Fitting a helical minibinder to a DUF1653 domain-containing protein

The site on this DUF1653 domain-containing protein posed a mixed chemical problem. Its strands displayed valine and leucines among lysines, with loop tyrosines and a polar helix nearby. A binder had to cover the greasy groups without stripping water from polar ones and leaving them unpaired.

The target sequence was: MKEWEGKVVKHFKGDLYLILDTNVIHTETNERMIYYKALYGDYGTFVRPASMFAERCNSEQFEKYGQEYRFELAENKSRKK

The starting binder, 69 residues long, was: DIIKEYLEEFKEFAKKTGSKEELIKFIEENFIDALIVYAAYAEEKGLEVSFENVDKNADEFADWIIAQQ

Folding the sequences together gives this model.
Amino acid sequence: MKEWEGKVVKHFKGDLYLILDTNVIHTETNERMIYYKALYGDYGTFVRPASMFAERCNSEQFEKYGQEYRFELAENKSRKK
Amino acid sequence: DIIKEYLEEFKEFAKKTGSKEELIKFIEENFIDALIVYAAYAEEKGLEVSFENVDKNADEFADWIIAQQ
């Protein structure tokens, strides 16, 4: 997950998020949280458990959206050069 | 600051090429990175961030990058 810091990830439904910090610890639950910014709407910032970012799509979601994991690194089209 | 680092990359490209046309092409070729920078631009201008708005506003967005020196 640390390799995601400073990179954009895509939720399987298409929403994009900028990963800001992958090692934010919730002081009460001791959970590792991911601090991220929505790249849509009002550019809100949020935290969620790191485990959510590692979840796989079920077969229905994979068939519909074509993405194996619920979040994947967004690919930059410029890499085609 | 992550967003600032991306902005500096786009500013350096604009300075190196001296061409708005080349900057617009760079935005298109580096669209994911451009979206990060566009979020800063859109926040300053009170605009919504979306794929369509980056393309639609590419000319003004490029001018804004150039103006950042």

All structures and changes in binding were computed, not measured. Each step placed mutations in the template, meaning the best binder so far.

The first step changed phenylalanine 51 to tryptophan, with essentially no change in predicted binding. In binder helix 4, Phe51 had lacked a steady partner, whereas the larger ring reached target Leu16. Binder Ile32 and Asp33 also gained backbone hydrogen bonds to target Asn76, but these additions brought no clear advantage and the mutation was not kept.

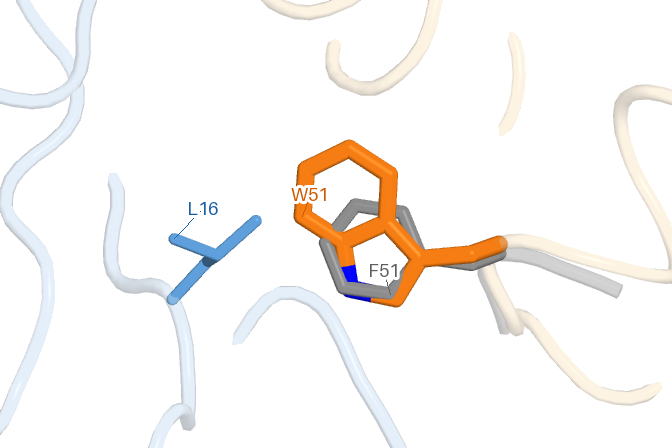
Phenylalanine 51 to tryptophan beside target Leu16, with the old side chain gray, the new one orange and target residues blue. In every panel, a dashed line is a polar contact in that particular model; the description keeps to bonds found in a majority of the models.

Two mutations came next, isoleucine 2 to histidine and phenylalanine 51 to isoleucine. The predicted outcome was a decline. Ile2, in binder helix 1, had rested against target Gly6 and Leu20, and the variant could not be placed reliably. Polar histidine may have suited that patch poorly, though neither mutation was isolated.

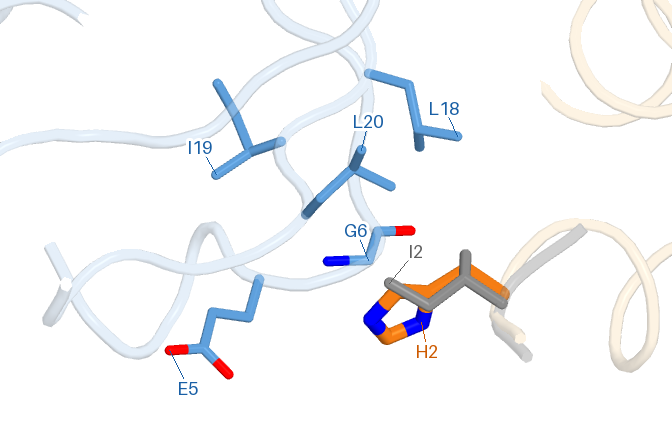
Isoleucine 2 to histidine, overlaid on the earlier pose, near target Gly6, Leu18 and Leu20.

For predicted binding, glutamate 43 to valine was inconsequential. Both side chains lay against target Tyr43 from binder helix 3, suggesting that this contact did not need a charge. Binder Ala39 also reached that tyrosine, and Val49 reached target Tyr40, but the template stayed unchanged.

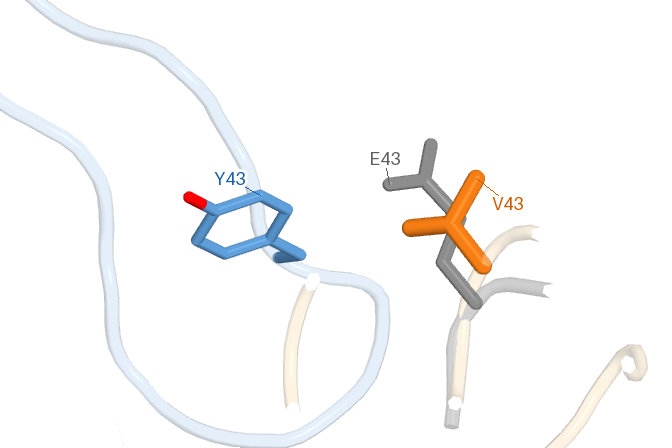
Glutamate 43 to valine beside target Tyr43.

After isoleucine 32 to asparagine, the binder was predicted to hold the target far more tightly than the template did. In helix 3, Ile32 had leaned on target Asn76, while Asn32 only grazed target Ala74, Glu75 and Asn76. Binder Leu47 also lost its backbone hydrogen bond to target Tyr43. These contacts did not explain the gain, although an amide plausibly suited this polar edge better than a hydrocarbon. The variant became the template.

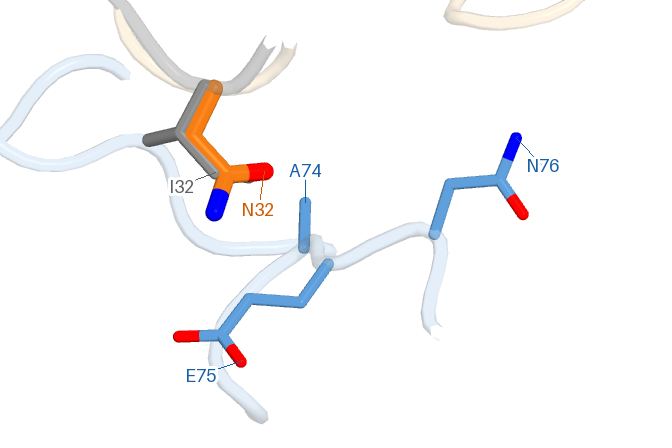
Isoleucine 32 to asparagine near target Ala74, Glu75 and Asn76, with the old binder overlaid on the new pose.

With isoleucine 36 to valine, leucine 47 to isoleucine and glutamate 48 to lysine, the modelled interaction was strengthened. The binder shifted, and Val36 in helix 3 kept target Leu18 while releasing Val8. In the binder's loop, Ile47 made a backbone hydrogen bond to target Tyr43, and Lys48 met target Tyr40 where glutamate had lacked a partner. Elsewhere, binder Tyr6 bonded to the backbone of target Gly6, and binder Phe31 and Asn32 reached target Glu75 and Lys7, though some other contacts lapsed. No single mutation could be credited, and all three were carried forward.

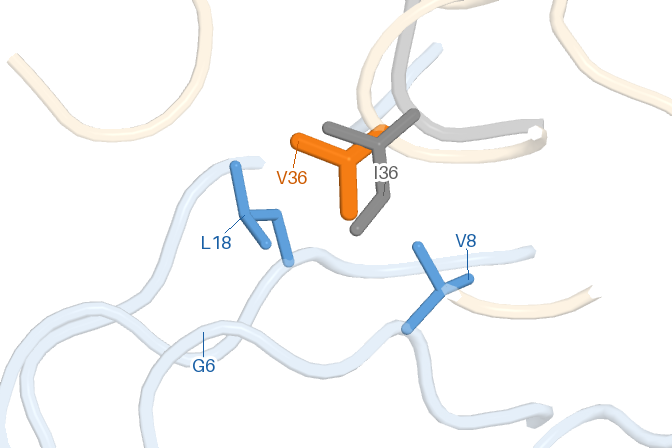
Isoleucine 36 to valine near target Gly6, Val8 and Leu18.

Isoleucine 2 to glutamine, leucine 35 to tyrosine and valine 36 to methionine gave a far worse predicted binder. The original residues had covered target Gly6, Val8 and Leu18 respectively, and no dependable arrangement emerged without them. Enlarging two neighbours on helix 3 may have crowded the strands, or the polar glutamine may have been responsible.

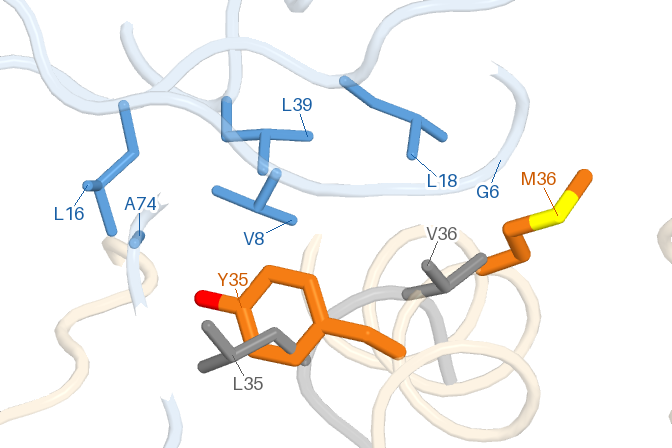
Valine 36 to methionine and leucine 35 to tyrosine near target Val8, Leu16 and Leu18.

The next step changed tyrosine 6 to lysine and isoleucine 24 to lysine. The computed outcome was an improvement. In helix 1, Lys6 gave up the tyrosine's hydrogen bond to target Gly6 and sat near target Lys7, normally an unfavorable pairing. Position 24, in helix 2, had no steady target contact before or after. Binder Ile2 and Val49 regained target Leu20 and Tyr43, so the benefit may have been indirect; the lysines' own contacts did not explain it. Both entered the template.

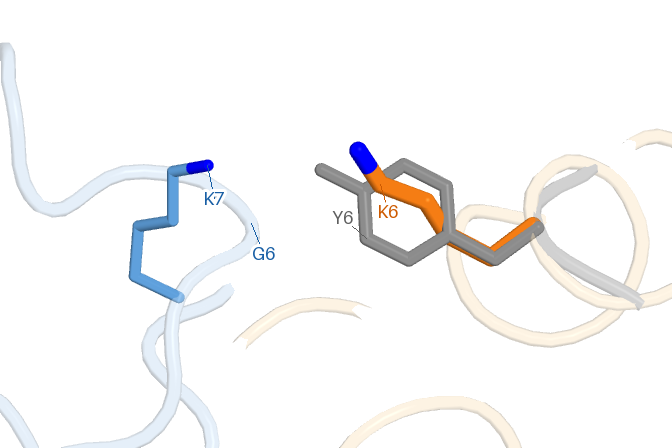
Tyrosine 6 to lysine beside target Gly6 and Lys7.

For predicted binding, alanine 42 to lysine was very harmful. Either residue, on helix 3, only brushed target Tyr43. Farther away, binder Val49 left target Leu16 and binder Asp55 lost its salt bridge to target Arg79, while a new bridge joined binder Lys48 to target Asp15. The long side chain may have disturbed the binder's seating.

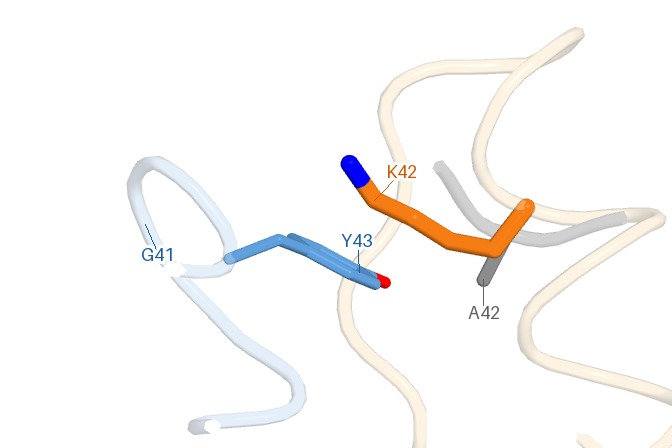
Alanine 42 to lysine near target Gly41 and Tyr43.

After valine 36 to phenylalanine, the binder was expected to hold on far more loosely than the template. Valine had touched only target Leu18, whereas the ring also spread over Gly6, Lys7 and Val8. Binder Ile2 meanwhile lost target Gly6 and Leu20. The larger residue apparently gained its contacts by displacing helix 1.

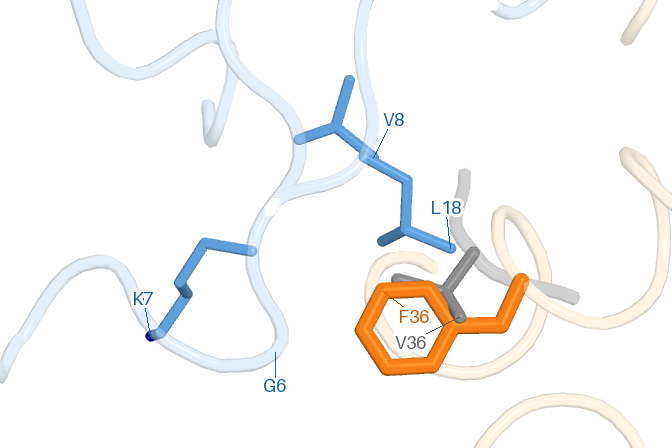
Valine 36 to phenylalanine with target Gly6, Lys7, Val8 and Leu18.

In the variant with isoleucine 2 to valine and valine 49 to isoleucine, the predicted interaction was greatly weakened. The shorter Val2 kept target Gly6 but missed Leu20. In the loop, Ile49 still touched target Leu16, Leu39 and Tyr43, but its backbone no longer hydrogen-bonded to that of Leu39, and binder Lys48 left target Tyr40. One extra carbon may have pushed the loop out of register, although either mutation could have contributed.

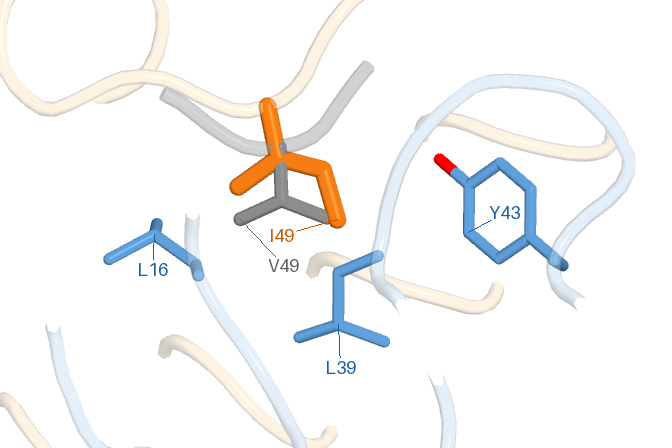
Valine 49 to isoleucine among target Leu16, Leu39 and Tyr43.

Alanine 42 to glutamine produced a much worse binder in the prediction. Contact with target Tyr43 remained marginal, while binder Phe51 and Asp55 both lost target Arg79. Since neutral glutamine fared like lysine, size seemed a likelier cause than charge.

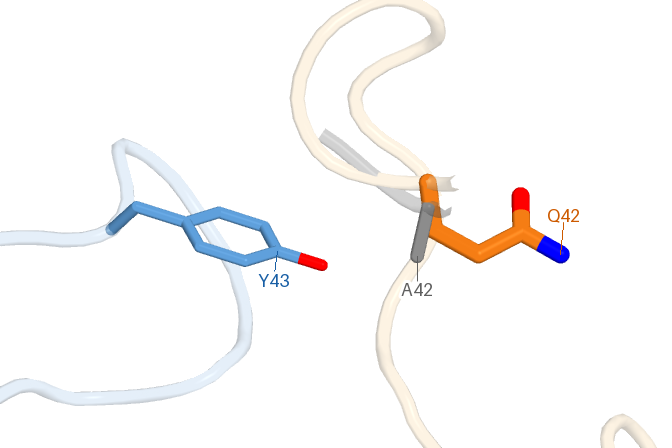
Alanine 42 to glutamine beside target Tyr43.

A mutation was then made in helix 2, glutamate 28 to serine. Predicted binding was about the same, and the template was retained. Glutamate had hydrogen-bonded to target Asn76, which serine scarcely reached. The salt bridge from binder Asp55 to target Arg79 also vanished, suggesting that its loss alone had not caused the declines at position 42.

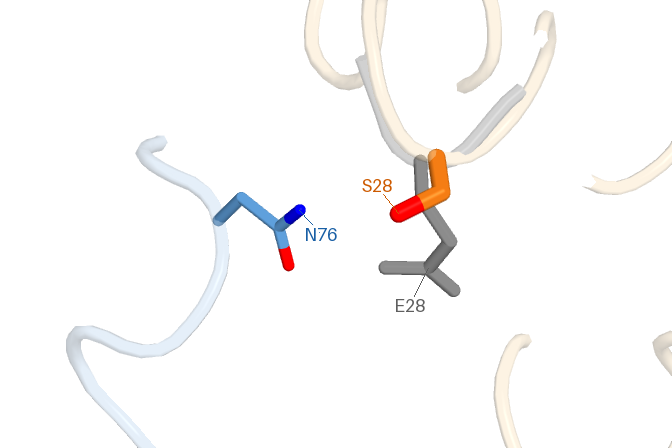
Glutamate 28 to serine beside target Asn76.

Together, isoleucine 2 to valine, leucine 35 to phenylalanine and alanine 39 to methionine were severely harmful to modelled binding. On helix 3, Phe35 kept target Val8 and added Leu16, while Met39 kept target Leu39. The binder shifted, however, leaving Val2 only skimming its patch, Ile3 off target Leu18 and Lys37, and Val36 off Leu18. The added bulk may have levered these neighbours away.

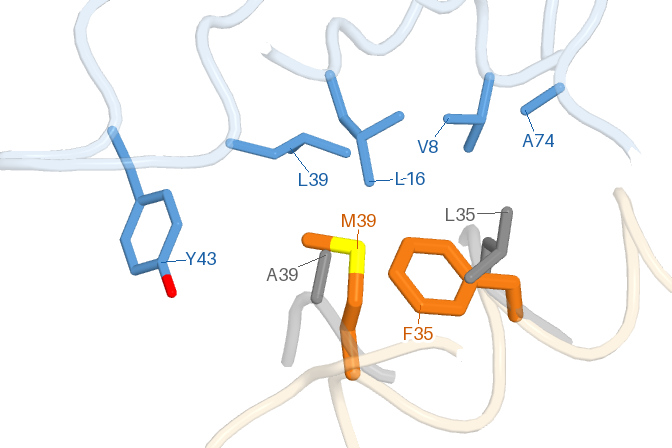
Leucine 35 to phenylalanine and alanine 39 to methionine near target Val8, Leu16 and Leu39.

After asparagine 32 to leucine and aspartate 55 to asparagine, the predicted grip was far looser than the template's. By this stage Asn32 nestled against target Lys7 and Val8 and hydrogen-bonded to the backbones of Val8 and Ala74. Leucine, whose side chain cannot form such bonds, lay against target Glu75 instead. In helix 4, neutral Asn55 lost the bridge to target Arg79. That bridge had seemed dispensable earlier, making position 32 the likelier cause.

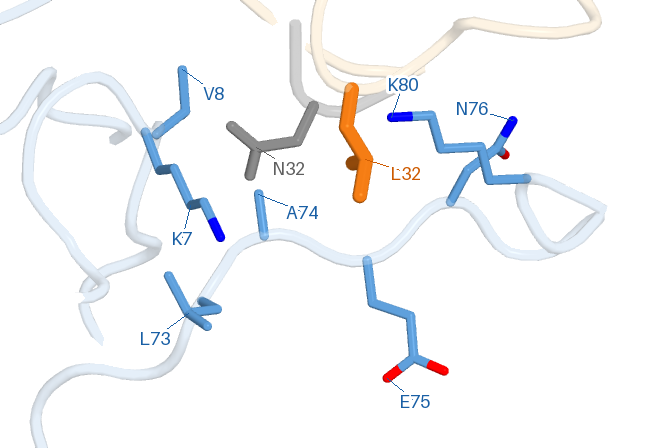
Asparagine 32 to leucine near target Lys7, Val8, Ala74 and Glu75.

With alanine 42 to isoleucine and glutamate 43 to asparagine, the computed interaction was sharply weakened. Ile42, like alanine, hardly met target Tyr43, and binder positions 43 and 49 both lost their contact with that ring. Binder Ala39 also left target Leu39. The result fitted a size limit at position 42, without excluding harm from Asn43.

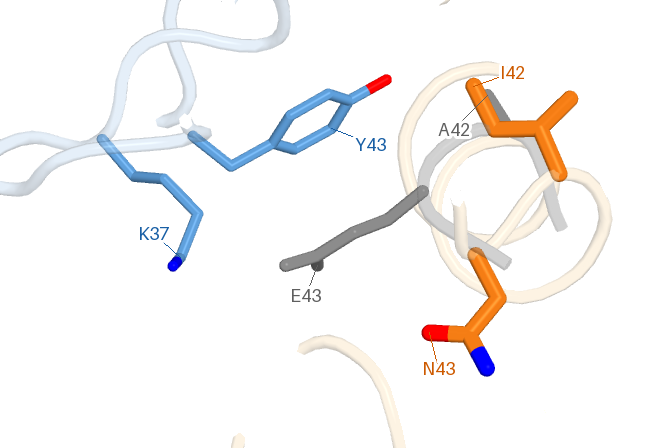
Glutamate 43 to asparagine and alanine 42 to isoleucine near target Lys37 and Tyr43.

Asparagine 32 to phenylalanine with lysine 48 to tryptophan made a far poorer predicted binder. Trp48 preserved the loop's contact with target Tyr40. Phe32 exchanged the amide's hydrogen bonds for contact with target Ala74 and Glu75, and binder Phe31 lost target Glu75 and Asn76. Again, a nonpolar side chain seemed a poor partner for the target's backbone.

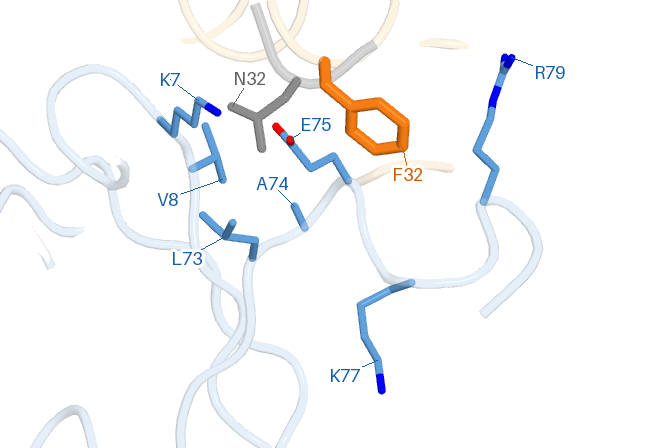
Asparagine 32 to phenylalanine near target Val8, Ala74 and Glu75.

Another step combined isoleucine 2 to lysine with phenylalanine 51 to valine. The result was a decline in predicted binding. Lys2 still lay against target Gly6 and Leu20. The template's Phe51, however, now spanned target Lys10, Leu16, Ala74 and Arg79, whereas valine met only Asn76. Losing that broad cover was a plausible cause, though the new charge at position 2 could also have mattered.

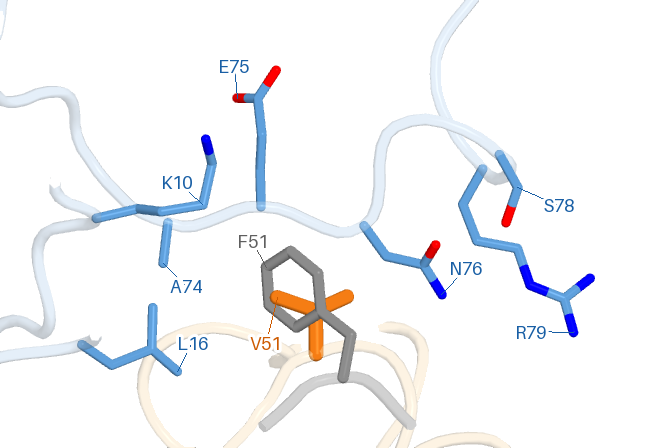
Phenylalanine 51 to valine near target Lys10, Leu16, Ala74, Asn76 and Arg79.

For predicted binding, alanine 39 to tryptophan, lysine 48 to valine and valine 49 to isoleucine were jointly very damaging. Trp39 still touched target Leu39, but the binder's loop largely let go. Val48 lost target Tyr40, Ile49 only grazed target Leu16 and Leu39, and the backbone hydrogen bonds at binder positions 47 and 49 disappeared. Extra bulk around target Leu39 may have pried the loop away.

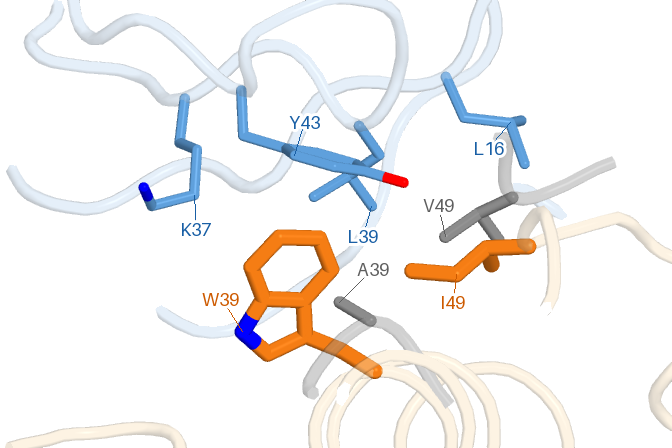
Valine 49 to isoleucine and alanine 39 to tryptophan near target Leu16, Leu39 and Tyr43.

After phenylalanine 51 to tryptophan was tried on the current template, the binder was predicted to hold on about as tightly as before. Tryptophan kept target Leu16 and Ala74 while giving up Lys10 and Arg79. Either aromatic ring seemed adequate, and phenylalanine stayed.

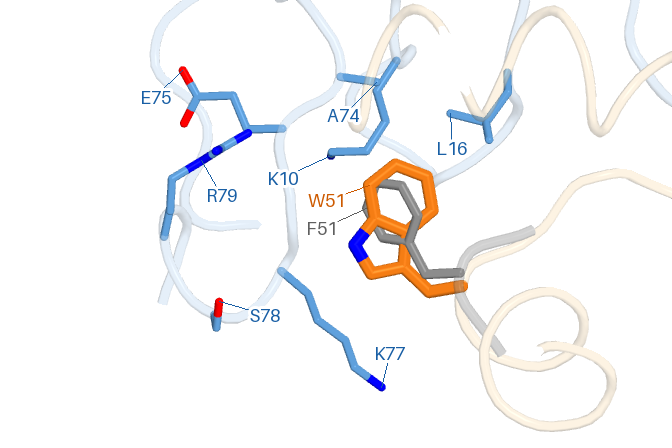
Phenylalanine 51 to tryptophan near target Lys10, Leu16, Ala74 and Arg79.

The best design overall therefore carried Lys6, Lys24, Asn32, Val36, Ile47 and Lys48. It had a confidently modelled interface and was predicted to bind far better than the starting binder.

Its sequence was: DIIKEKLEEFKEFAKKTGSKEELKKFIEENFNDALVVYAAYAEEKGIKVSFENVDKNADEFADWIIAQQ

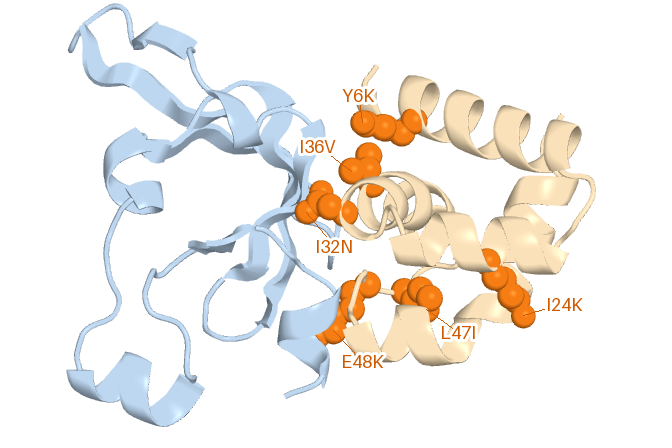
The whole final complex, with the target pale blue, the binder pale orange and side chains that differ from the start as orange spheres.

Taken together, the predictions favored a small amide at binder position 32, where asparagine gave the one large gain and ultimately bonded to the backbones of target Val8 and Ala74. Over the target's strands and Leu39, they favored modest aliphatic side chains: binder Ile2, Ile3, Leu35, Val36 and Ala39. They also favored a closely seated binder loop, with Ile47 and Val49 making backbone hydrogen bonds and Lys48 against target Tyr40, and an aromatic ring at binder position 51 over target Leu16 and Ala74. Serine at binder position 28 and valine at 43 were tolerated where tested.

The clearest things to avoid in the binder were a long side chain in place of Ala42 and phenylalanine at 36, each predicted to be very harmful alone. Combined mutations argued, less directly, against hydrophobic residues at 32, replacing Ile2, and adding bulk at 35, 39 or 49. In these models, enlarging a side chain often cost contacts elsewhere in the interface.